Interviewer: The target is NGG1p interacting factor NIF3 from Gammaproteobacteria: MNRVALYRVVVFVPSAALGAVKQGILAVDALAAGDYEHGMWWSAPGFEQFRPRVGASPVQGEAGRTEVVDSVRLEFCLPRDPQRLQRIFEQGIVPHHPWQVPVVQVEEIELLLADA

The starting minibinder is: GMKELKIKIAEEIIGEYEEKKKKLKEKVAFLYAAAQILSQALQENEGDDEKEEILEALIKIVSDMIAALNEELFKARREEKKVKDILAEVEAQ

Predicted starting complex, target first:
């Protein structure tokens, strides 16, 4: 059994922007892994809910109003290289995401590979 | 008076930023739609090296436009916030 140390990145993105964000990421990093590249997974469209707090200066939505927007969960992995992660986030995701503060989550994971 | 003039000027500037943001959002929405179409076309032409090359170039152009317009939009939001802060200060005097 082999263990591969990876970052797992999750991006929540409106359906309309999925294509732009996917290609923005891949233009920065092909996500090469062994014999494969461009490894990504995304969900069917779902929904995100939020309400900016009253008295806030919200980037998205209107203070005090609950918003429900469509959202797709987009996932990919890369080796635990902080500089690659930073470039993907700053150059691939943020510029192409319709939200000024996109929801992006990062976890350290291990991929388990069976022995050949 | 001077206070009322400052308020009118600030409100006019805020209105100009709101109109600018509206136009930028409309352009970006169109470009997102174009990116989706091009991404689908790329998938449908997988294995055709010549078409893939053209589609990837078109996607890059659209993506660069989206990034530039998003930067303009975010800048407009920041500048408008500065004017809104000034307006709030003047109104509190």
């Amino acid at each position: 059994m082999n263990r591969v140390a990876l970052y797992r990145v999750v991006v929540f993105v409106p359906s309309a922007a999925l294509g732009a964000v996917k290609q923005g990421i891949l233009a920065v990093d092909a996500l090469a892994a062994g014999d494969y590249e461009h490894g990504m997974w995304w969900s069917a469209p779902g929904f995100e809910q939020f309400r900016p707090r009253v008295g806030a200066s919200p980037v998205q939505g209107e203070a005090g109003r609950t918003e429900v927007v469509d959202s797709v969960r987009l996932e990919f992995c890369l080796p635990r290289d902080p500089q690659r992660l930073q470039r993907i986030f700053e150059q691939g995701i943020v510029p192409h995401h319709p939200w000024q503060v996109p929801v992006v989550q990062v976890e350290e994971i291990e991929l388990l590979l069976a022995d050949a | 008076g001077m206070k009322e003039l400052k308020i009118k000027i600030a409100e006019e500037i805020i209105g100009e930023y709101e109109e600018k943001k509206k136009k930028l959002k409309e352009k970006v929405a169109f470009l997102y739609a174009a990116a989706q179409i091009l991404s689908q076309a790329l998938q449908e032409n997988e294995g055709d090296d010549e078409k893939e090359e053209i589609l990837e170039a078109l996607i890059k152009i659209v993506s660069d436009m989206i990034a530039a317009l998003n930067e303009e939009l975010f800048k407009a939001r920041r500048e408008e916030k500065k004017v809104k802060d000034i307006l709030a200060e003047v109104e509190a005097q």

None of these binders has been made or tested; structures and binding effects alike are predictions.

Does the binder hold on more tightly with tyrosine 32 to valine and lysine 81 to glutamine?

Designer: Seemingly not; its predicted grip loosens. Neither this design nor the start has a reliable placement on the target, so contacts cannot explain why.

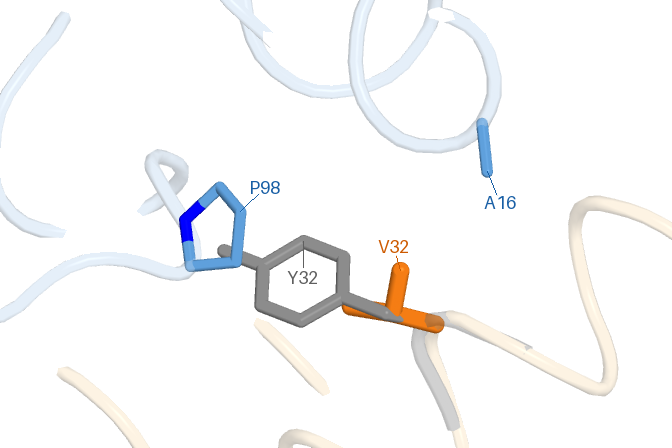
Binder tyrosine 32 to valine, with the old side chain in gray, the new in orange, and target Ala16 and Pro98 in blue. Here and below, any dashes link polar atoms that lie close in one sampled model; the discussion ignores those that don't recur across predictions.

Interviewer: Would serine 63 to leucine, in the binder's second helix, mature affinity?

Designer: No, it erodes predicted affinity. The side chain becomes larger and hydrophobic, but what it faces is uncertain.

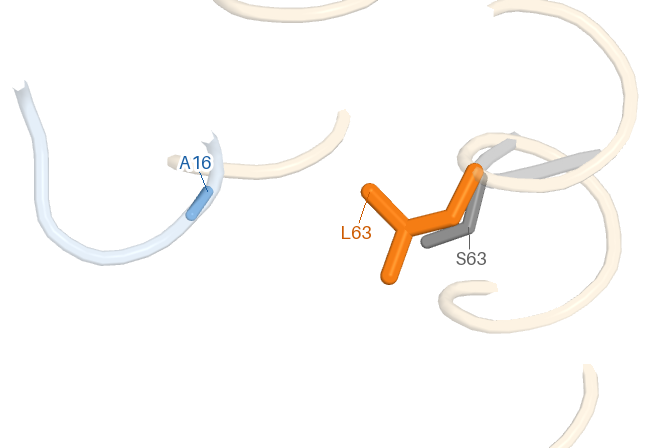
Binder serine 63 to leucine, with target Ala16.

Interviewer: Do isoleucine 66 to valine and asparagine 70 to valine improve or spoil binding?

Designer: They tend to spoil it in the predictions. One shortens a second-helix side chain and the other removes an amide, but the docking is too uncertain to blame either.

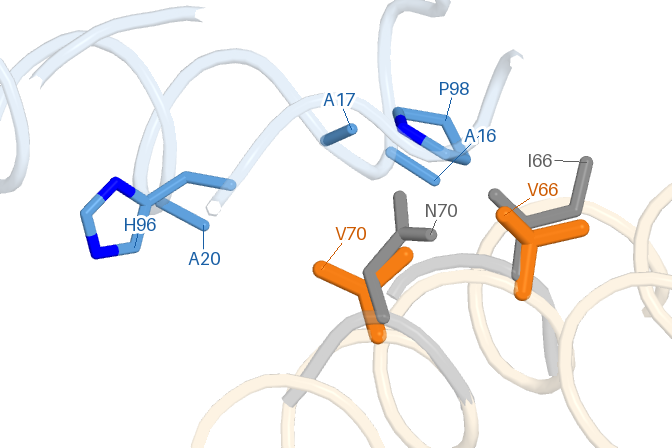
Binder isoleucine 66 to valine and asparagine 70 to valine, with target Ala20, His96 and Pro98.

Interviewer: Could phenylalanine 74 to tyrosine give a tighter hold?

Designer: No, a looser hold is predicted. The ring gains a hydroxyl, with no dependable structure to show its surroundings.

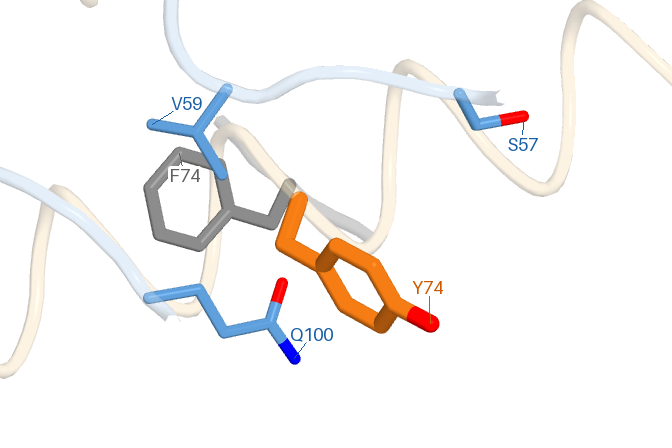
Binder phenylalanine 74 to tyrosine, with target Ser57, Val59 and Gln100.

Interviewer: After tyrosine 32 to phenylalanine and arginine 77 to tryptophan, does the binder attach better?

Designer: No, it is expected to attach less well. The first helix loses a hydroxyl and the second trades charge for a bulky ring, while the interface stays unresolved.

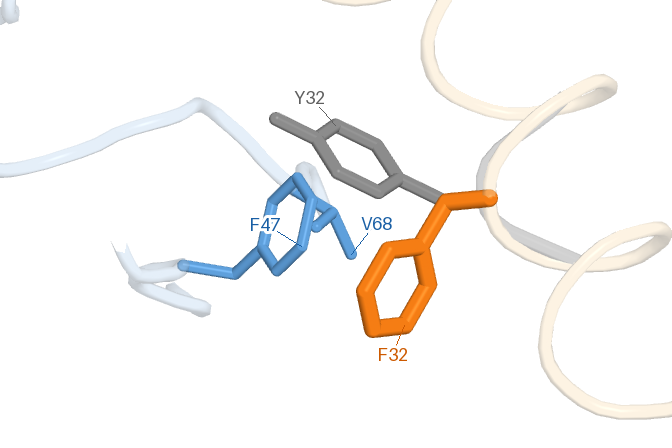
Binder tyrosine 32 to phenylalanine, with target Phe47 and Val68.

Interviewer: Does it grip more tightly with leucine 42 to methionine and phenylalanine 74 to leucine?

Designer: Apparently not; the modelled grip loosens. Both positions remain hydrophobic, and no trustworthy contacts explain the loss. The start remains the parent sequence.

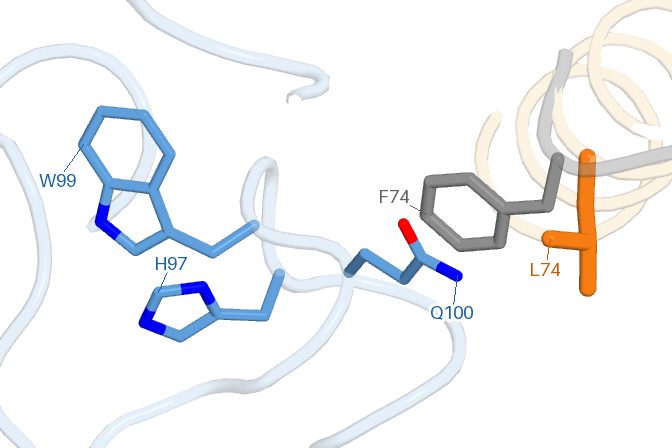
Binder phenylalanine 74 to leucine, with target His97, Trp99 and Gln100.

Interviewer: Would glutamine 36 to asparagine count as affinity-maturing?

Designer: Yes, predicted affinity rises, and the binder now has a well-defined placement. Its Asn36, on the first helix, hydrogen-bonds to the backbone of target Ala16 and Gly19. The shorter side chain probably sets its amide at a better distance from that target helix. This design becomes the parent sequence.

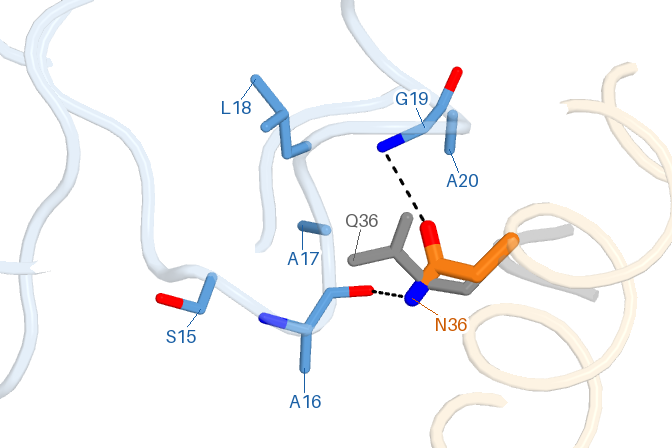
Binder glutamine 36 to asparagine, with target Ser15 through Ala20.

Interviewer: Does alanine 67 to valine tend to help or harm binding?

Designer: It seems to do neither in the predictions. Binder Ala67 rests against target Pro95; valine also reaches His96, without evident benefit. Alanine stays.

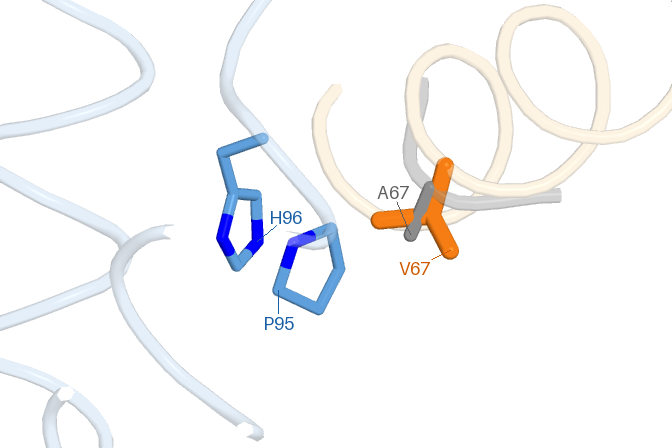
Binder alanine 67 to valine, with target Pro95 and His96.

Interviewer: Could asparagine 70 to histidine tighten the hold?

Designer: No, the computed hold is far looser. Binder Asn70 hydrogen-bonds to the backbone of target Pro95 and His97, whereas with histidine the binder has no reliable placement. The bulkier ring probably cannot reproduce the amide's bonding geometry.

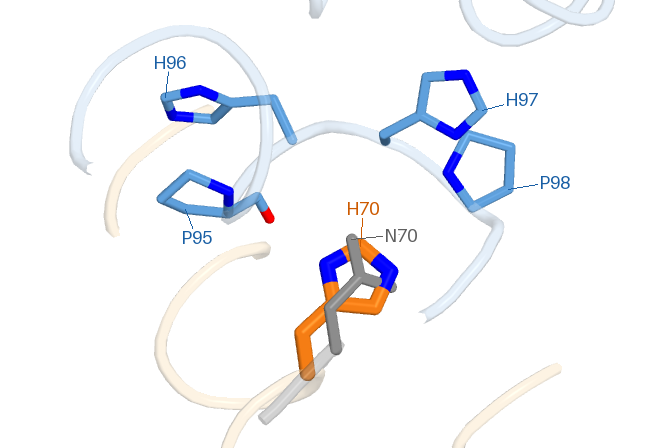
Binder asparagine 70 to histidine, with target Pro95 through Pro98.

Interviewer: With serine 39 to alanine and phenylalanine 74 to leucine, does it attach better than before?

Designer: No, it is predicted to attach far less well. In the parent sequence, Ser39 touches target Gln23, and Phe74 lies against target Pro98, Trp99 and Gln100. Removing both hydroxyl and ring leaves the docking uncertain, and neither substitution can be singled out.

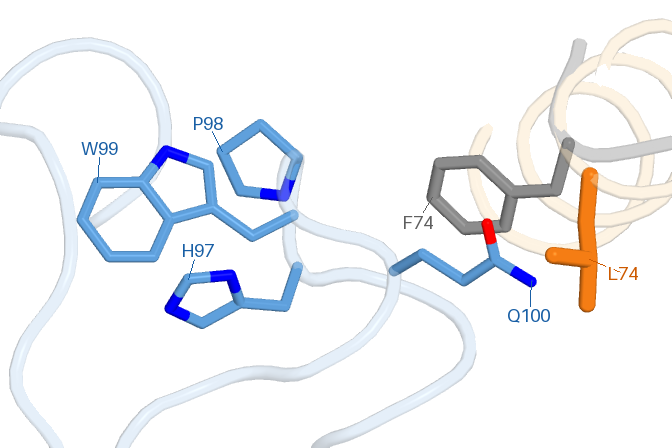
Binder phenylalanine 74 to leucine, with target Pro98, Trp99 and Gln100.

Interviewer: Does the design with alanine 34 to isoleucine and alanine 35 to serine hold on more tightly?

Designer: Seemingly not; its predicted grip stays similar. Binder position 34 makes no lasting contact either way. Binder Ala35 sits against target Ala20, while serine only grazes Gly19 and Ala20. A new hydrogen bond from binder Ser63 to target His96 may compensate. Neither substitution is kept.

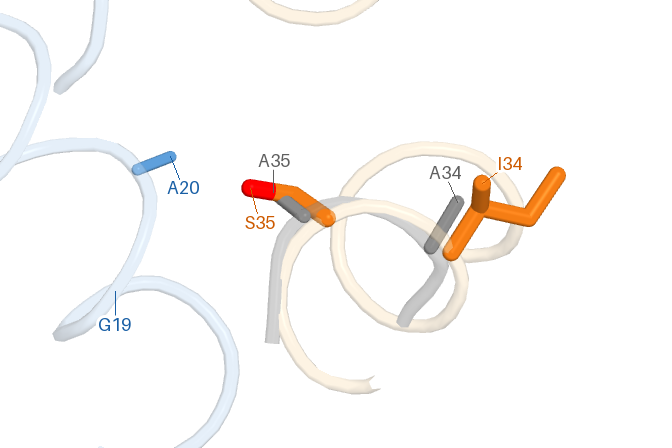
Binder alanine 34 to isoleucine and alanine 35 to serine, with target Gly19 and Ala20.

Interviewer: Would serine 63 to leucine mature affinity in the current parent sequence?

Designer: Yes, predicted affinity rises greatly. Serine only brushes target His96, whereas leucine nestles against Ala20, Gln23 and His96, plausibly burying more surface between the target helices. Binder Ile66 now meets that histidine too. The same substitution fares worse in the starting design, which suggests leucine helps only once Asn36 positions the binder. It is carried forward.

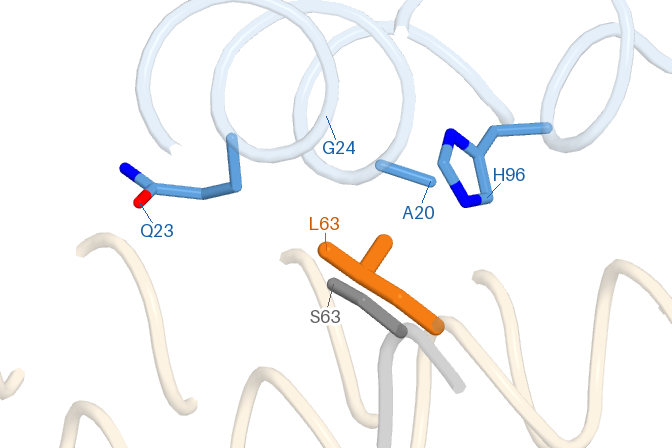
Binder serine 63 to leucine, with target Ala20, Gln23 and His96.

Interviewer: Do serine 39 to aspartate and isoleucine 59 to methionine improve or spoil binding?

Designer: They tend to improve predicted binding. Binder Asp39 keeps serine's packing and hydrogen bond with target Gln23, adding contact with Gly19 and a salt bridge to Lys22. Binder Met59 leans on target Gln23, as isoleucine does. The charge pairing is a plausible cause, though the substitutions come together. Both join the parent sequence.

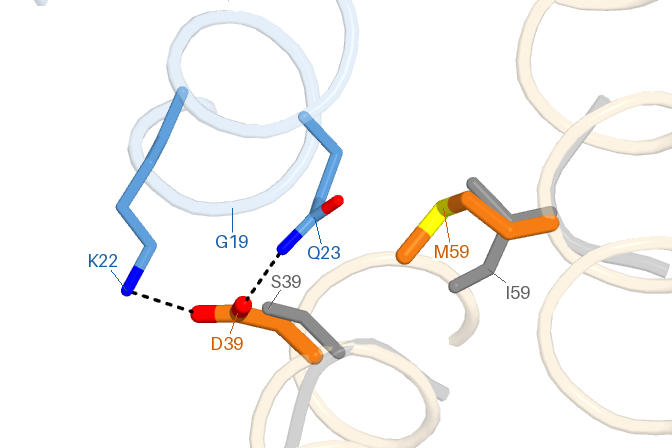
Binder serine 39 to aspartate and isoleucine 59 to methionine, with target Gly19, Lys22 and Gln23.

Interviewer: Could tyrosine 32 to arginine give a firmer hold?

Designer: No, the modelled hold is looser. Binder Tyr32 lies against target Ala17, Ala20, His96 and Pro98 and hydrogen-bonds to the His96 backbone. Arginine keeps only Ala17 and Pro98, probably because a flexible, charged chain fills this space poorly. Binder Leu63 gains contact with target Gly24, but binder Phe74 loses target Trp99.

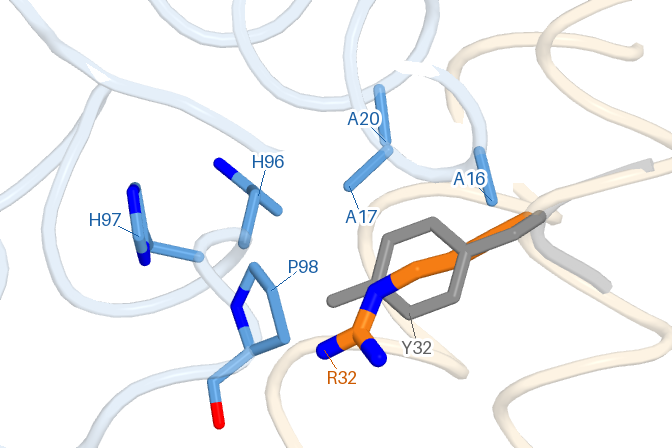
Binder tyrosine 32 to arginine, with target Ala17, Ala20, His96 and Pro98.

Interviewer: After phenylalanine 74 to isoleucine, does the binder attach better?

Designer: No, it is expected to attach about as before. Phenylalanine contacts target Trp99 and Gln100 here, and isoleucine only Gln100, so the ring seems dispensable in this setting. The parent sequence keeps phenylalanine.

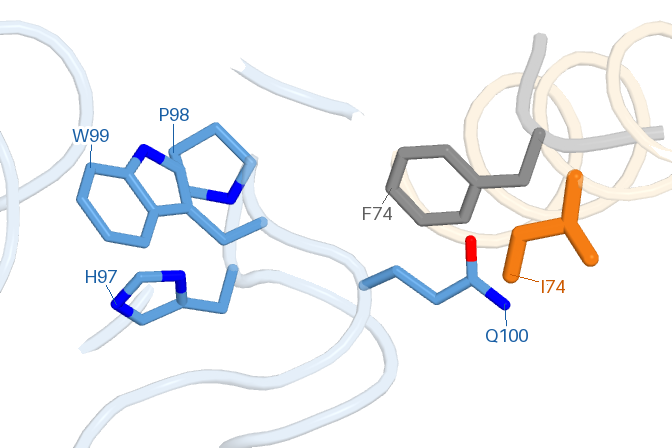
Binder phenylalanine 74 to isoleucine, with target Trp99 and Gln100.

Interviewer: Does the arginine 77 to methionine design grip more tightly?

Designer: Seemingly not; the computed grip is similar. Arginine hydrogen-bonds to the backbone of target Pro58 and touches Val59. Methionine lies against both loop residues, perhaps offsetting the lost bond. It is not retained.

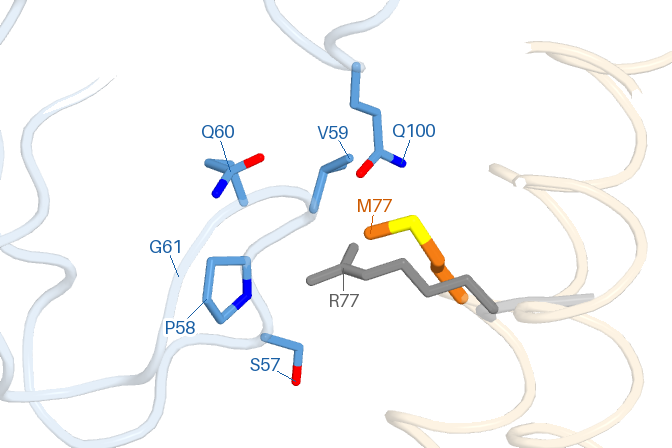
Binder arginine 77 to methionine, with target Pro58 and Val59.

Interviewer: Would phenylalanine 30 to proline with arginine 77 to alanine be affinity-maturing?

Designer: Yes, predicted affinity improves. Binder position 30 has no stable target contact before or after. Binder Ala77 gives up arginine's bond and merely skims target Ser57, Val59 and Gln100. However, binder Lys21, Lys25 and Asn36 gain hydrogen bonds to the backbone of target Pro58, Val59 and Ser15, respectively. Proline may bend the first helix, or alanine may make room for the target loop; their effects cannot be separated. Both are carried forward.

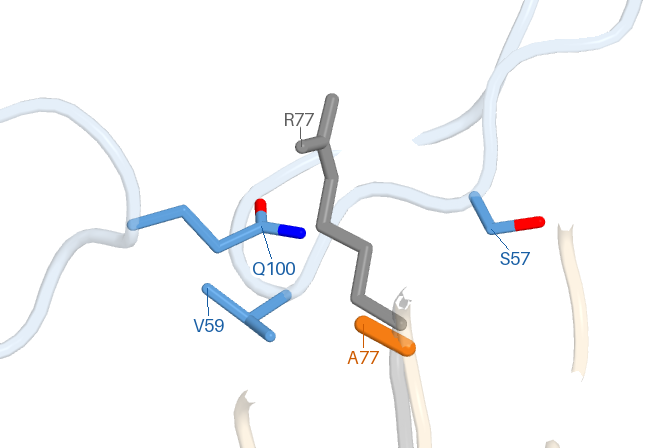
Binder arginine 77 to alanine, with target Ser57, Val59 and Gln100.

Interviewer: Does tyrosine 32 to leucine tend to improve or spoil binding?

Designer: It tends to spoil predicted binding. Leucine touches only target Ala17, losing tyrosine's contacts with Ala20, His96 and Pro98 and its backbone hydrogen bond. Hydrophobicity alone seems insufficient without tyrosine's reach and hydroxyl, so tyrosine stays.

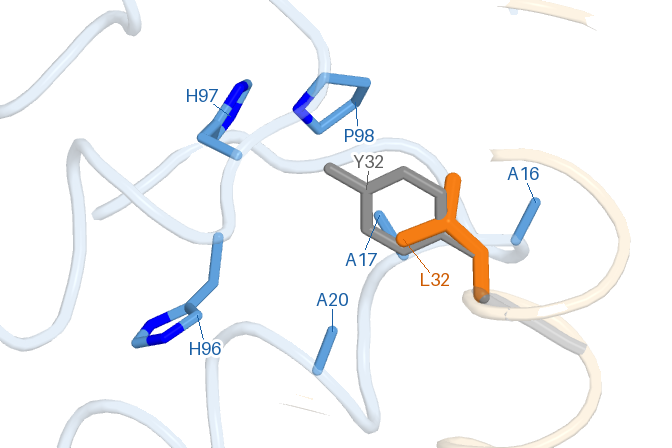
Binder tyrosine 32 to leucine, with target Ala17, Ala20, His96 and Pro98.

Interviewer: Which design ranks highest overall?

Designer: The one carrying Pro30, Asn36, Asp39, Met59, Leu63 and Ala77. It has a confidently modelled interface and is predicted to bind far better than the start.

Its sequence is: GMKELKIKIAEEIIGEYEEKKKKLKEKVAPLYAAANILDQALQENEGDDEKEEILEALMKIVLDMIAALNEELFKAAREEKKVKDILAEVEAQ

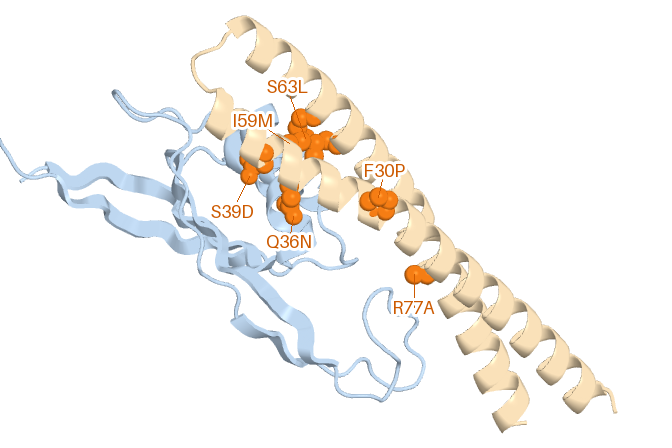
The final complex, with the target pale blue, the binder pale orange and side chains that differ from the start as orange spheres.

Interviewer: What does this target want from a binder?

Designer: On the binder's first helix, the predictions favor tyrosine at 32, spanning target Ala17, Ala20, His96 and Pro98, and a short amide at 36, bonding to the target backbone at Ser15, Ala16 and Gly19. They also favor aspartate at 39, facing target Lys22, at least alongside methionine at 59.

On the second helix, they favor leucine at 63 against target Ala20, Gln23 and His96, provided binder Asn36 is present, and asparagine at 70 for the backbone of target Pro95 and His97. Position 74 accepts phenylalanine or isoleucine beside target Gln100. Proline at 30 with alanine at 77 is favored as a pair, with binder Lys21 and Lys25 reaching the target loop at Pro58 and Val59.

The predictions argue against arginine or leucine at binder position 32, the longer glutamine at 36, histidine at 70, and alanine at 39 combined with leucine at 74.